Q: What are the two sequences?
A: The target is an HTH domain-containing protein from Gammaproteobacteria, possibly shown as one domain of the whole.
Target: MANPPARIPTEIREIADAISGGKVKNAKMEWKDDGSMIFSADSPDGTARITMQKHEFAGIRREERIDISKPKDKTERLERVKILRQQGKTQTEISHYTMTSQKTVSNDIRELKEQGLLDE
Starting binder: MTLEEFLEAVEFLVEIALENADVVKKLEFHYKDEEKGKSYKFIIEIGPDGKIKSIEVKEEELN

Here is the predicted structure of the unmutated complex.
Amino acid sequence: MANPPARIPTEIREIADAISGGKVKNAKMEWKDDGSMIFSADSPDGTARITMQKHEFAGIRREERIDISKPKDKTERLERVKILRQQGKTQTEISHYTMTSQKTVSNDIRELKEQGLLDE
Amino acid sequence: MTLEEFLEAVEFLVEIALENADVVKKLEFHYKDEEKGKSYKFIIEIGPDGKIKSIEVKEEELN
């Protein structure tokens, strides 16, 4: 019989086992104040990311899956950063959707502004 | 230290941190797997309600 969620979460062990077993490279699980849960994991070669967000409220179940590929080169990365920034995404969100460090995203935004490709 | 022994220690310390959530907000642990030549960072964030807010495990480079 599976245990209910305990004070000591089974997710710590489950994620550690998946990483140790080479099934994923990184993983994060987050429980938000609004009752939603976000899970994210990277492929073993670090080229792909899946994000799953689940929120159940008032008899409604909402699930979203986002599949992300790592940009092939700087050109593709800059184009994605530009598009996401134009959509109003924060640097943290852009970092997630590009599989790129927040420092690099910050530098990318600066470069795009210097080239006249962003109006910020 | 084996991964199992490490995880037992992490779980024990997380339990203590949950009992002290008014002062403990974040735990960070490092596990070195010498057979694979890899190191892992475990980051556990604790909310003021005494519940786990997030769990993150990621690979880091060995020095």

Q: Where does the starting binder sit?
A: It sits against target helix residues between Ile12 and Gly21, the strand from Lys25 to Trp31, and nearby loop residues such as Ile8 and Pro9. Binder helix 1 offers Glu4 and Glu11 to target Arg13, while binder strand 3 pairs backbone to backbone with target Ala27, Met29 and Trp31. Binder Ile55 lies among target Pro9, Ile12 and Trp31. Structures and binding effects alike are computed estimates, untested by experiment.

Q: The first candidate carries Glu15Leu/Leu18Tyr on helix 1 and Lys58Gln on strand 3. How does it fare?
A: It is predicted to be damaging, and the start remains the running best. Glu15 packs against target Ile8, Leu18 against Arg7 and Lys58 against Asn26. The model settles on no reliable pose for the new side chains, so the contacts can't say which substitution hurts.

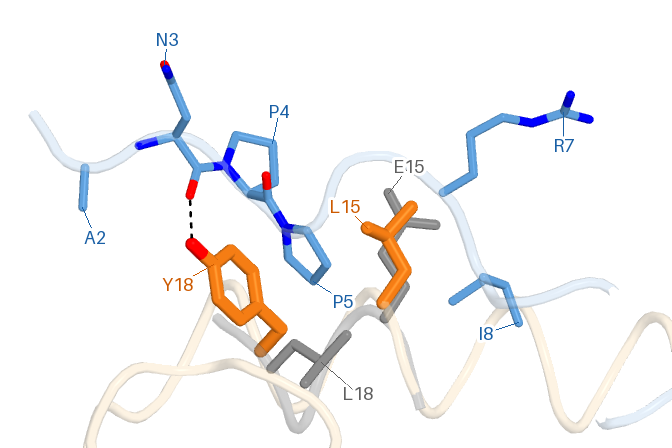
Close-up of Leu18Tyr and Glu15Leu near target Arg7 and Ile8, with the old side chains gray, the new ones orange and the target's residues blue. Only one of the repeated predictions is pictured each time, with dashes for its possible hydrogen bonds; the text goes by what most predictions agree on, which may be fewer bonds.

Q: Next, Leu3Lys/Leu7Asn/Glu15Lys on helix 1 with Ile55Phe on strand 3?
A: A large predicted loss; the running best stands. Leu3 only grazes target Ala16 and Ser20, Leu7 packs on Arg13 and Ala16, and Glu15 lies on Ile8. Ile55 fills a largely greasy spot by Pro9, Ile12 and Trp31. The new contacts can't be read with confidence, and four substitutions together leave the cause open.

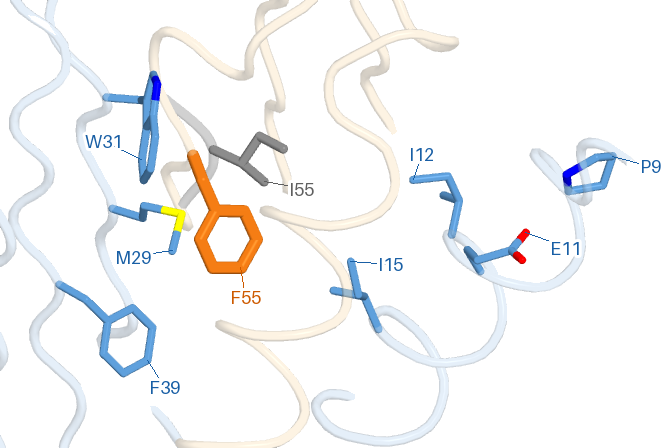
Close-up of Ile55Phe near target Ile12, Ile15, Met29 and Trp31.

Q: What if Ile55Phe comes instead with its strand 3 neighbors Lys58Tyr/Glu59Tyr?
A: This is predicted to weaken binding greatly, so nothing carries forward. Lys58 packs on target Asn26; Glu59 packs on Lys25, and its backbone hydrogen-bonds to Asn26. No dependable pose shows what replaces these contacts. Tyr59 would lack the negative charge that Glu59 holds near Lys25, a possible reason for the loss.

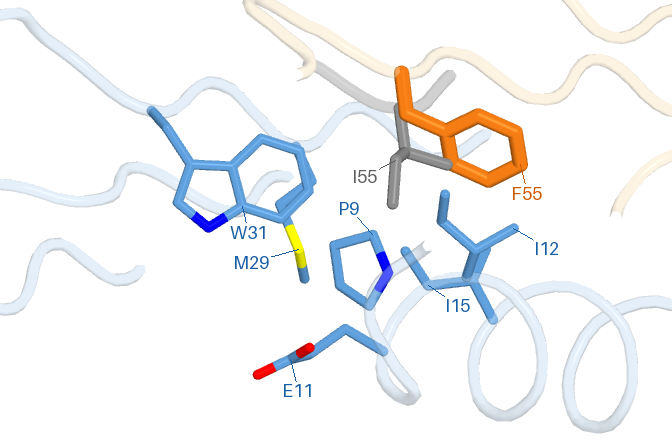
Close-up of Ile55Phe near target Pro9, Ile12, Met29 and Trp31.

Q: And Leu3Glu/Glu15Asp/Leu18Tyr on helix 1 with Tyr40Arg on strand 2?
A: It is predicted to be severely harmful, and the start is still the running best. Tyr40 packs on target Ile19, and arginine would put a charge against that greasy side chain, which may contribute. Leu3, Glu15 and Leu18 change too, at their places by Ser20, Ile8 and Arg7, and the uncertain pose doesn't separate the four.

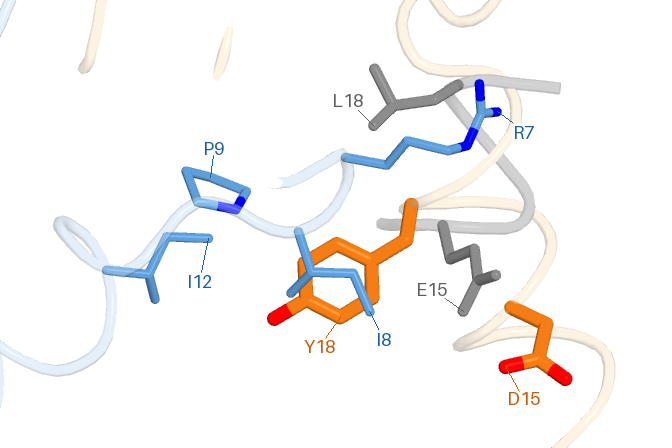
Close-up of Leu18Tyr and Glu15Asp, laid onto the earlier design's pose, near target Arg7, Ile8 and Ile12.

Q: Now Leu3Lys/Leu7Asn/Ile55Phe, with Glu15 left alone?
A: This one is predicted to be advantageous, and all three substitutions enter the running best. Lys3 now packs on target Asp17 and Ser20. Asn7 keeps Ala16, gives up Arg13 and gains a hydrogen bond to Ser20. Phe55 packs on Ile12 and Ile15 and keeps its backbone pairing with Met29. Unchanged Phe6 gains Ala16, Ile19 and Ser20, though Glu4 loses its salt bridge with Arg13. The second candidate differs only by Glu15Lys, so that substitution is predicted to be harmful in this setting; a likely reason is that it reverses a charge near target Arg7 and Arg13.

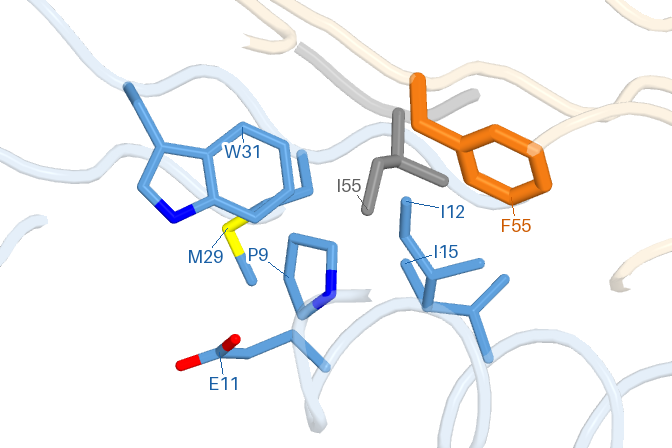
Close-up of Ile55Phe near target Ile12, Ile15, Met29 and Trp31.

Q: From there, Phe6Met/Glu11Asp/Leu18Met on helix 1 and Val57Thr on strand 3?
A: A large predicted loss, and the running best is unchanged. Phe6 covers target Ala16, Ile19 and Ser20; Glu11 packs on Ile8 and pairs with Arg13; Val57 packs on Ile19. With no trustworthy pose for the replacements, blame can't be assigned, though a more polar Thr57 plausibly suits Ile19 less well.

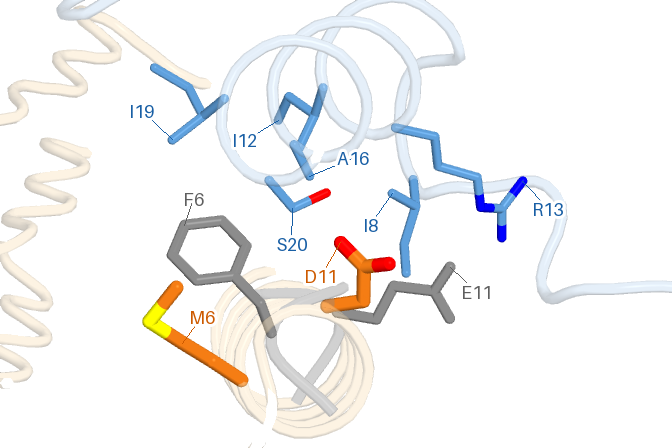
Close-up of Phe6Met and Glu11Asp, laid onto the earlier design's pose, near target Ile8, Arg13, Ala16 and Ile19.

Q: Ala9Thr on helix 1, Glu35Phe on strand 1 and Lys41His on strand 2?
A: Together they are predicted to strengthen binding, and all three join the running best. The contacts don't explain why: none of these residues steadily touches the target before or after. Elsewhere, Lys3 even loses its packing on target Asp17, and Tyr40 its packing on Ile19.

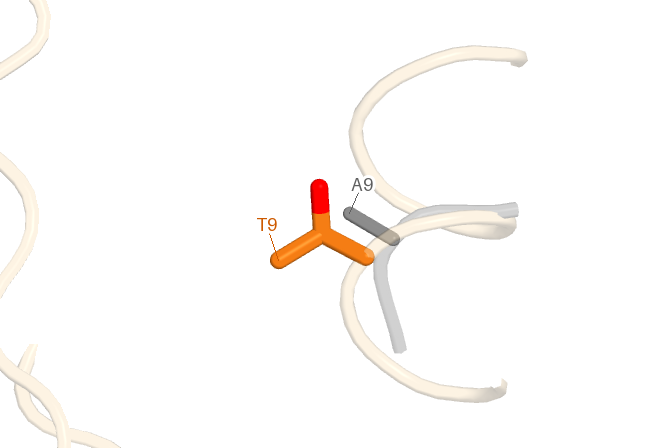
Close-up of Ala9Thr, with no target residue near enough to be drawn.

Q: Lys3Arg on helix 1 with Lys53Glu/Ser54Ile on strand 3?
A: The predicted effect is strongly damaging, so the running best holds. Lys3 packs on target Ser20, Lys53 pairs through its backbone with Trp31, and Ser54 packs on Glu30. The new pose is unreliable. Isoleucine is a poor partner for a charged residue like Glu30, which may matter, but the three aren't tested apart.

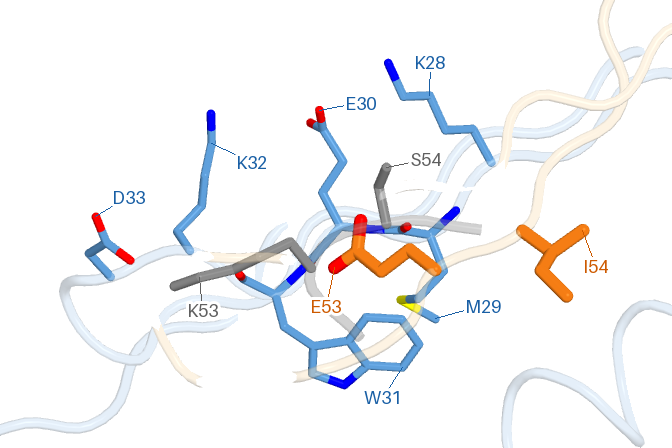
Close-up of Ser54Ile and Lys53Glu, laid onto the earlier design's pose, near target Glu30, Trp31 and Asp33.

Q: Lys3Leu/Glu11Asp/Glu15Asp, all on helix 1?
A: Binding is predicted to weaken greatly, and none of the three is kept. Leu3 restores the starting residue where Lys3 packs on target Ser20. Glu11 holds Arg13 by a salt bridge, and Glu15 just brushes Ile8. Aspartate keeps the charge but is shorter, so it may reach Arg13 less well; without a clear pose, that stays a guess.

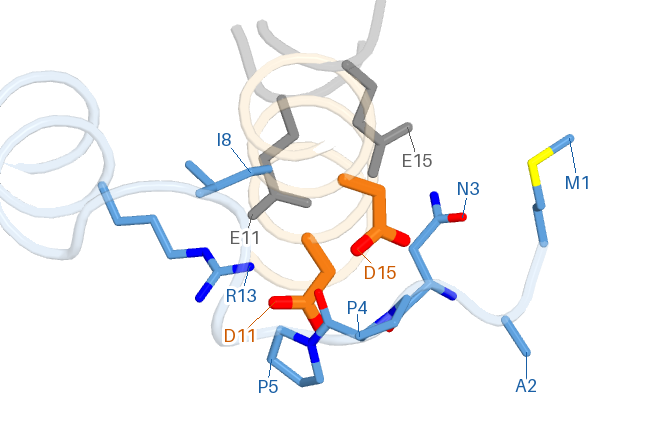
Close-up of Glu11Asp and Glu15Asp, laid onto the earlier design's pose, near target Ile8 and Arg13.

Q: Glu11Met/Glu19Lys on helix 1 and Glu56Arg on strand 3?
A: A plain predicted loss; the running best stays. Met11 still packs on target Ile8 and Arg13 but gives up the salt bridge with Arg13. Lys19 loses a faint touch on Arg7. Arg56 still packs on Lys28, now with like charges close together. Leu18 gains Ile8, which doesn't make up the difference. The likeliest reason is lost charge pairing, though its source among the three is unresolved.

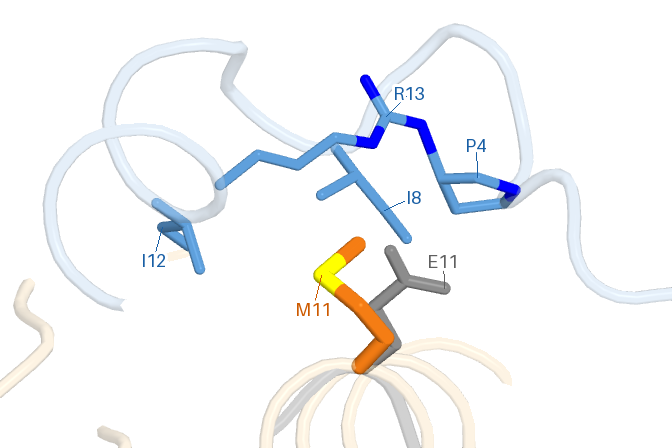
Close-up of Glu11Met near target Ile8, Ile12 and Arg13.

Q: Val14Leu/Leu18Phe on helix 1 with Glu56Thr on strand 3?
A: This is predicted to be very harmful, and the running best is untouched. Val14 packs on target Ile8 and Ile12, Leu18 on Arg7, and Glu56 on Lys28. Thr56 would remove the negative charge beside Lys28, one possible cause. The bulkier helix residues may matter as well, but no firm pose shows how they sit.

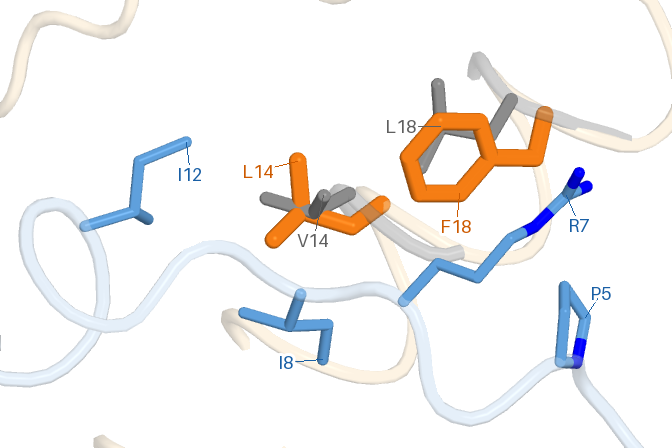
Close-up of Val14Leu and Leu18Phe near target Arg7, Ile8 and Ile12.

Q: Asn7Leu/Val14Thr on helix 1 and Lys26Glu in the loop after it?
A: The prediction is a heavy loss, with nothing carried forward. Asn7 packs on target Ala16 and hydrogen-bonds to Asp17 and Ser20; leucine, the starting residue, can't make such bonds through its side chain, a plausible reason. Val14 lies on Ile8 and Ile12, while Lys26 touches nothing on the target. The modelled pose is too uncertain to divide the blame.

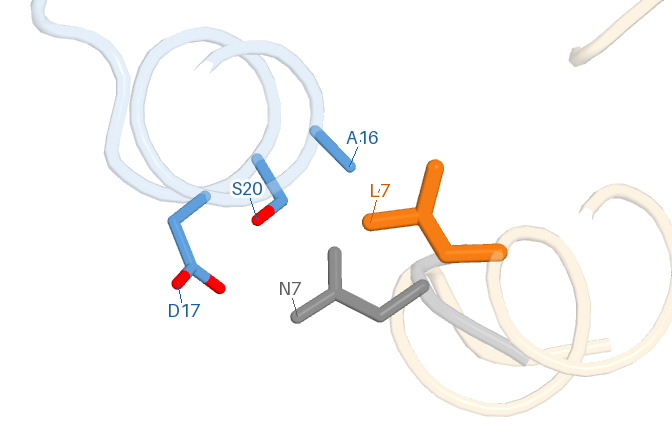
Close-up of Asn7Leu, laid onto the earlier design's pose, near target Ala16, Asp17 and Ser20.

Q: Glu4Lys/Phe12Leu/Asp22Lys on helix 1 and Lys26Pro in the loop?
A: A large predicted gain, and all four substitutions join the running best. None of these residues steadily touches the target, before or after. The shifts are elsewhere: Lys3 forms a salt bridge with target Asp17, Phe35 packs on Ser20, and Tyr40 regains Ile19. Those contacts may help, but they don't show which substitution brings the gain.

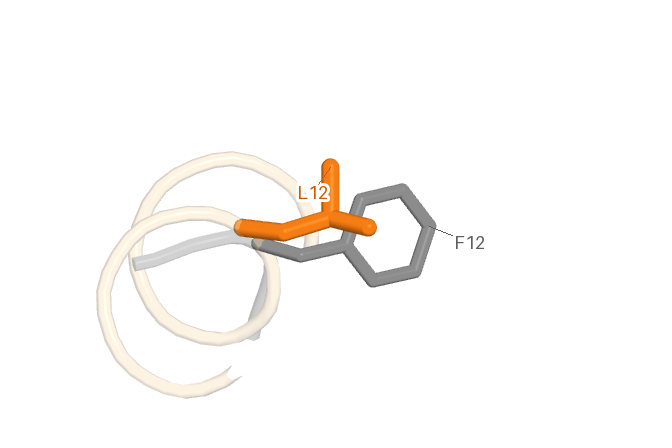
Close-up of Phe12Leu, with no target residue near enough to be drawn.

Q: Lys3Arg/Asn7Asp/Glu11Leu on helix 1 and Ile52Leu in the loop before strand 3?
A: It is predicted to be highly damaging, so the running best remains. Lys3 pairs with target Asp17, Asn7 hydrogen-bonds to Ser20, Glu11 pairs with Arg13, and Ile52 packs on Pro9 and Trp31. Leu11 has no charge to offer Arg13, which probably counts against it, but the replacement pose is unclear and the other three changes share suspicion.

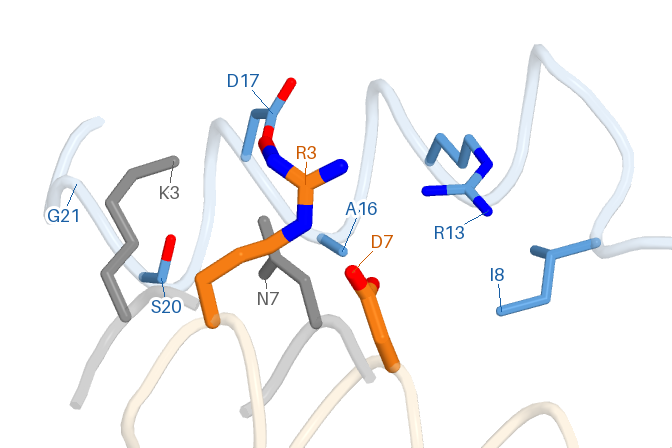
Close-up of Lys3Arg and Asn7Asp near target Ala16, Asp17 and Ser20.

Q: Val14Thr/Val23Ile on helix 1 and Gly47Ser in a loop?
A: Binding is predicted to weaken sharply, and all three are dropped. Here the pose is readable: Thr14 keeps target Ile8 but loses Ile12, as might be expected of a more polar side chain. Residues 23 and 47 make no steady contact either way. Phe6 also loses Ala16, Glu11 loses Ile8, and Lys53 loses a salt bridge with Asp33, while Ile52 gains Ile12.

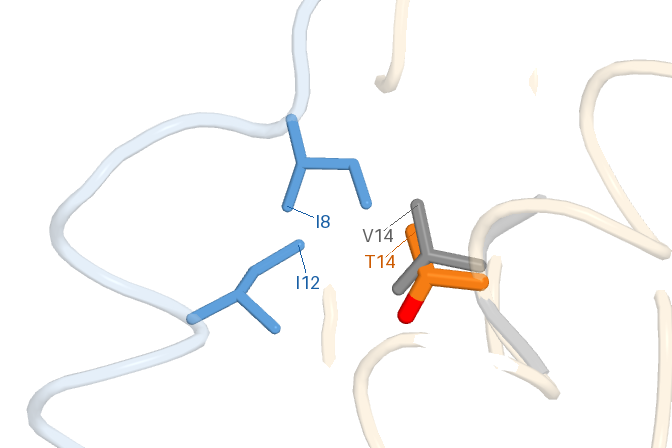
Close-up of Val14Thr near target Ile8 and Ile12.

Q: Phe6Val/Glu11Ala/Glu15Ala on helix 1 and Glu56Ala on strand 3?
A: A severe predicted loss; the running best stays put. Val6 keeps target Ala16 and Ser20 but loses Ile19. Ala11 keeps Ile8 but not Arg13, Ala15 loses its light touch on Ile8, and Ala56 still packs on Lys28. Lys3 loses its salt bridge with Asp17, and Asn7 its contacts with Ala16 and Ser20. Smaller, uncharged side chains probably hold this surface less well, though no single one can be blamed.

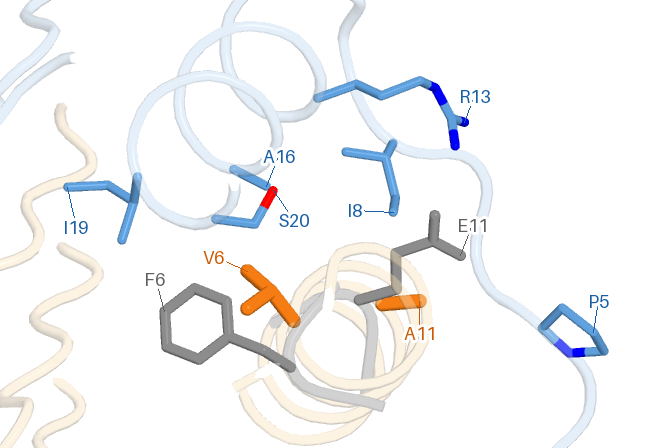
Close-up of Phe6Val and Glu11Ala near target Ile8, Arg13, Ala16 and Ile19.

Q: Last, Asn7Gln on helix 1, Glu35Trp on strand 1's now-Phe35, written Phe35Trp, and Glu59Ile on strand 3?
A: It is predicted to be harmful, plainly rather than drastically, and isn't carried forward. Gln7 hydrogen-bonds to target Asp17 but loses Ala16 and Ser20. Trp35 loses Ser20, and Ile59 loses Lys25 while its backbone still bonds to Asn26. Lys3 also loses its salt bridge with Asp17, Tyr40 loses Ile19 and Phe55 loses Trp31; Leu18 gains Arg7. Losing the charge beside Lys25 may contribute, but the three substitutions aren't separated.

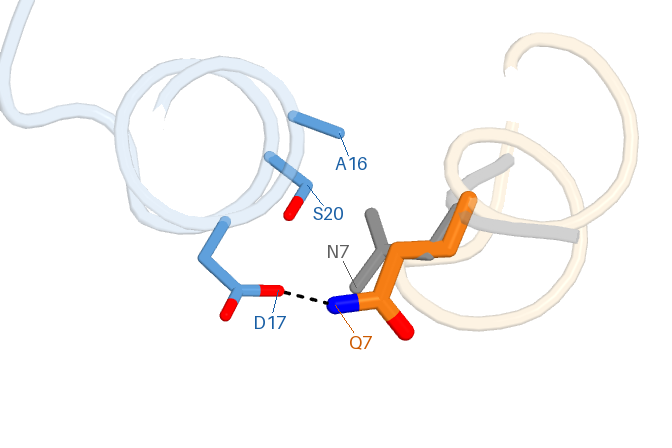
Close-up of Asn7Gln near target Ala16, Asp17 and Ser20.

Q: Which design ends up best?
A: The one completed by Glu4Lys/Phe12Leu/Asp22Lys/Lys26Pro, on top of the two earlier sets of gains. It is predicted to be far better than the start.
Final binder: MTKKEFNETVELLVEIALENAKVVKPLEFHYKDEFKGKSYHFIIEIGPDGKIKSFEVKEEELN

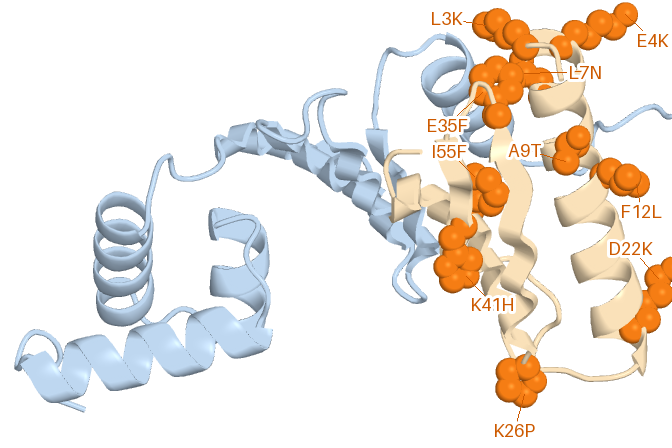
The whole final complex, with the target pale blue, the binder pale orange and the side chains that differ from the start shown as orange spheres.

Q: What does this target want from a binder?
A: On helix 1, the predictions favor Lys3 facing target Asp17 and Ser20, Phe6 over Ala16 and Ile19, Asn7 by Ser20, Glu11 paired with Arg13, and Val14 against Ile8 and Ile12. Every replacement tried for these residues in the running best falls in a losing candidate, always alongside other changes.

On strand 3, they favor Phe55 against Ile12, Ile15 and Trp31, Val57 against Ile19, and backbone pairing with the target's strand. Glu56 and Glu59 place negative charge near Lys28 and Lys25. Phe35 and Tyr40 add aromatic contacts with Ser20 and Ile19.

What to avoid is lysine at position 15, the one substitution whose harm is isolated. Less certainly, the predictions disfavor removing the negative charge at 11, 56 or 59, or making position 14 more polar. The gains from residues that never touch the target are a reminder that contacts alone don't explain everything.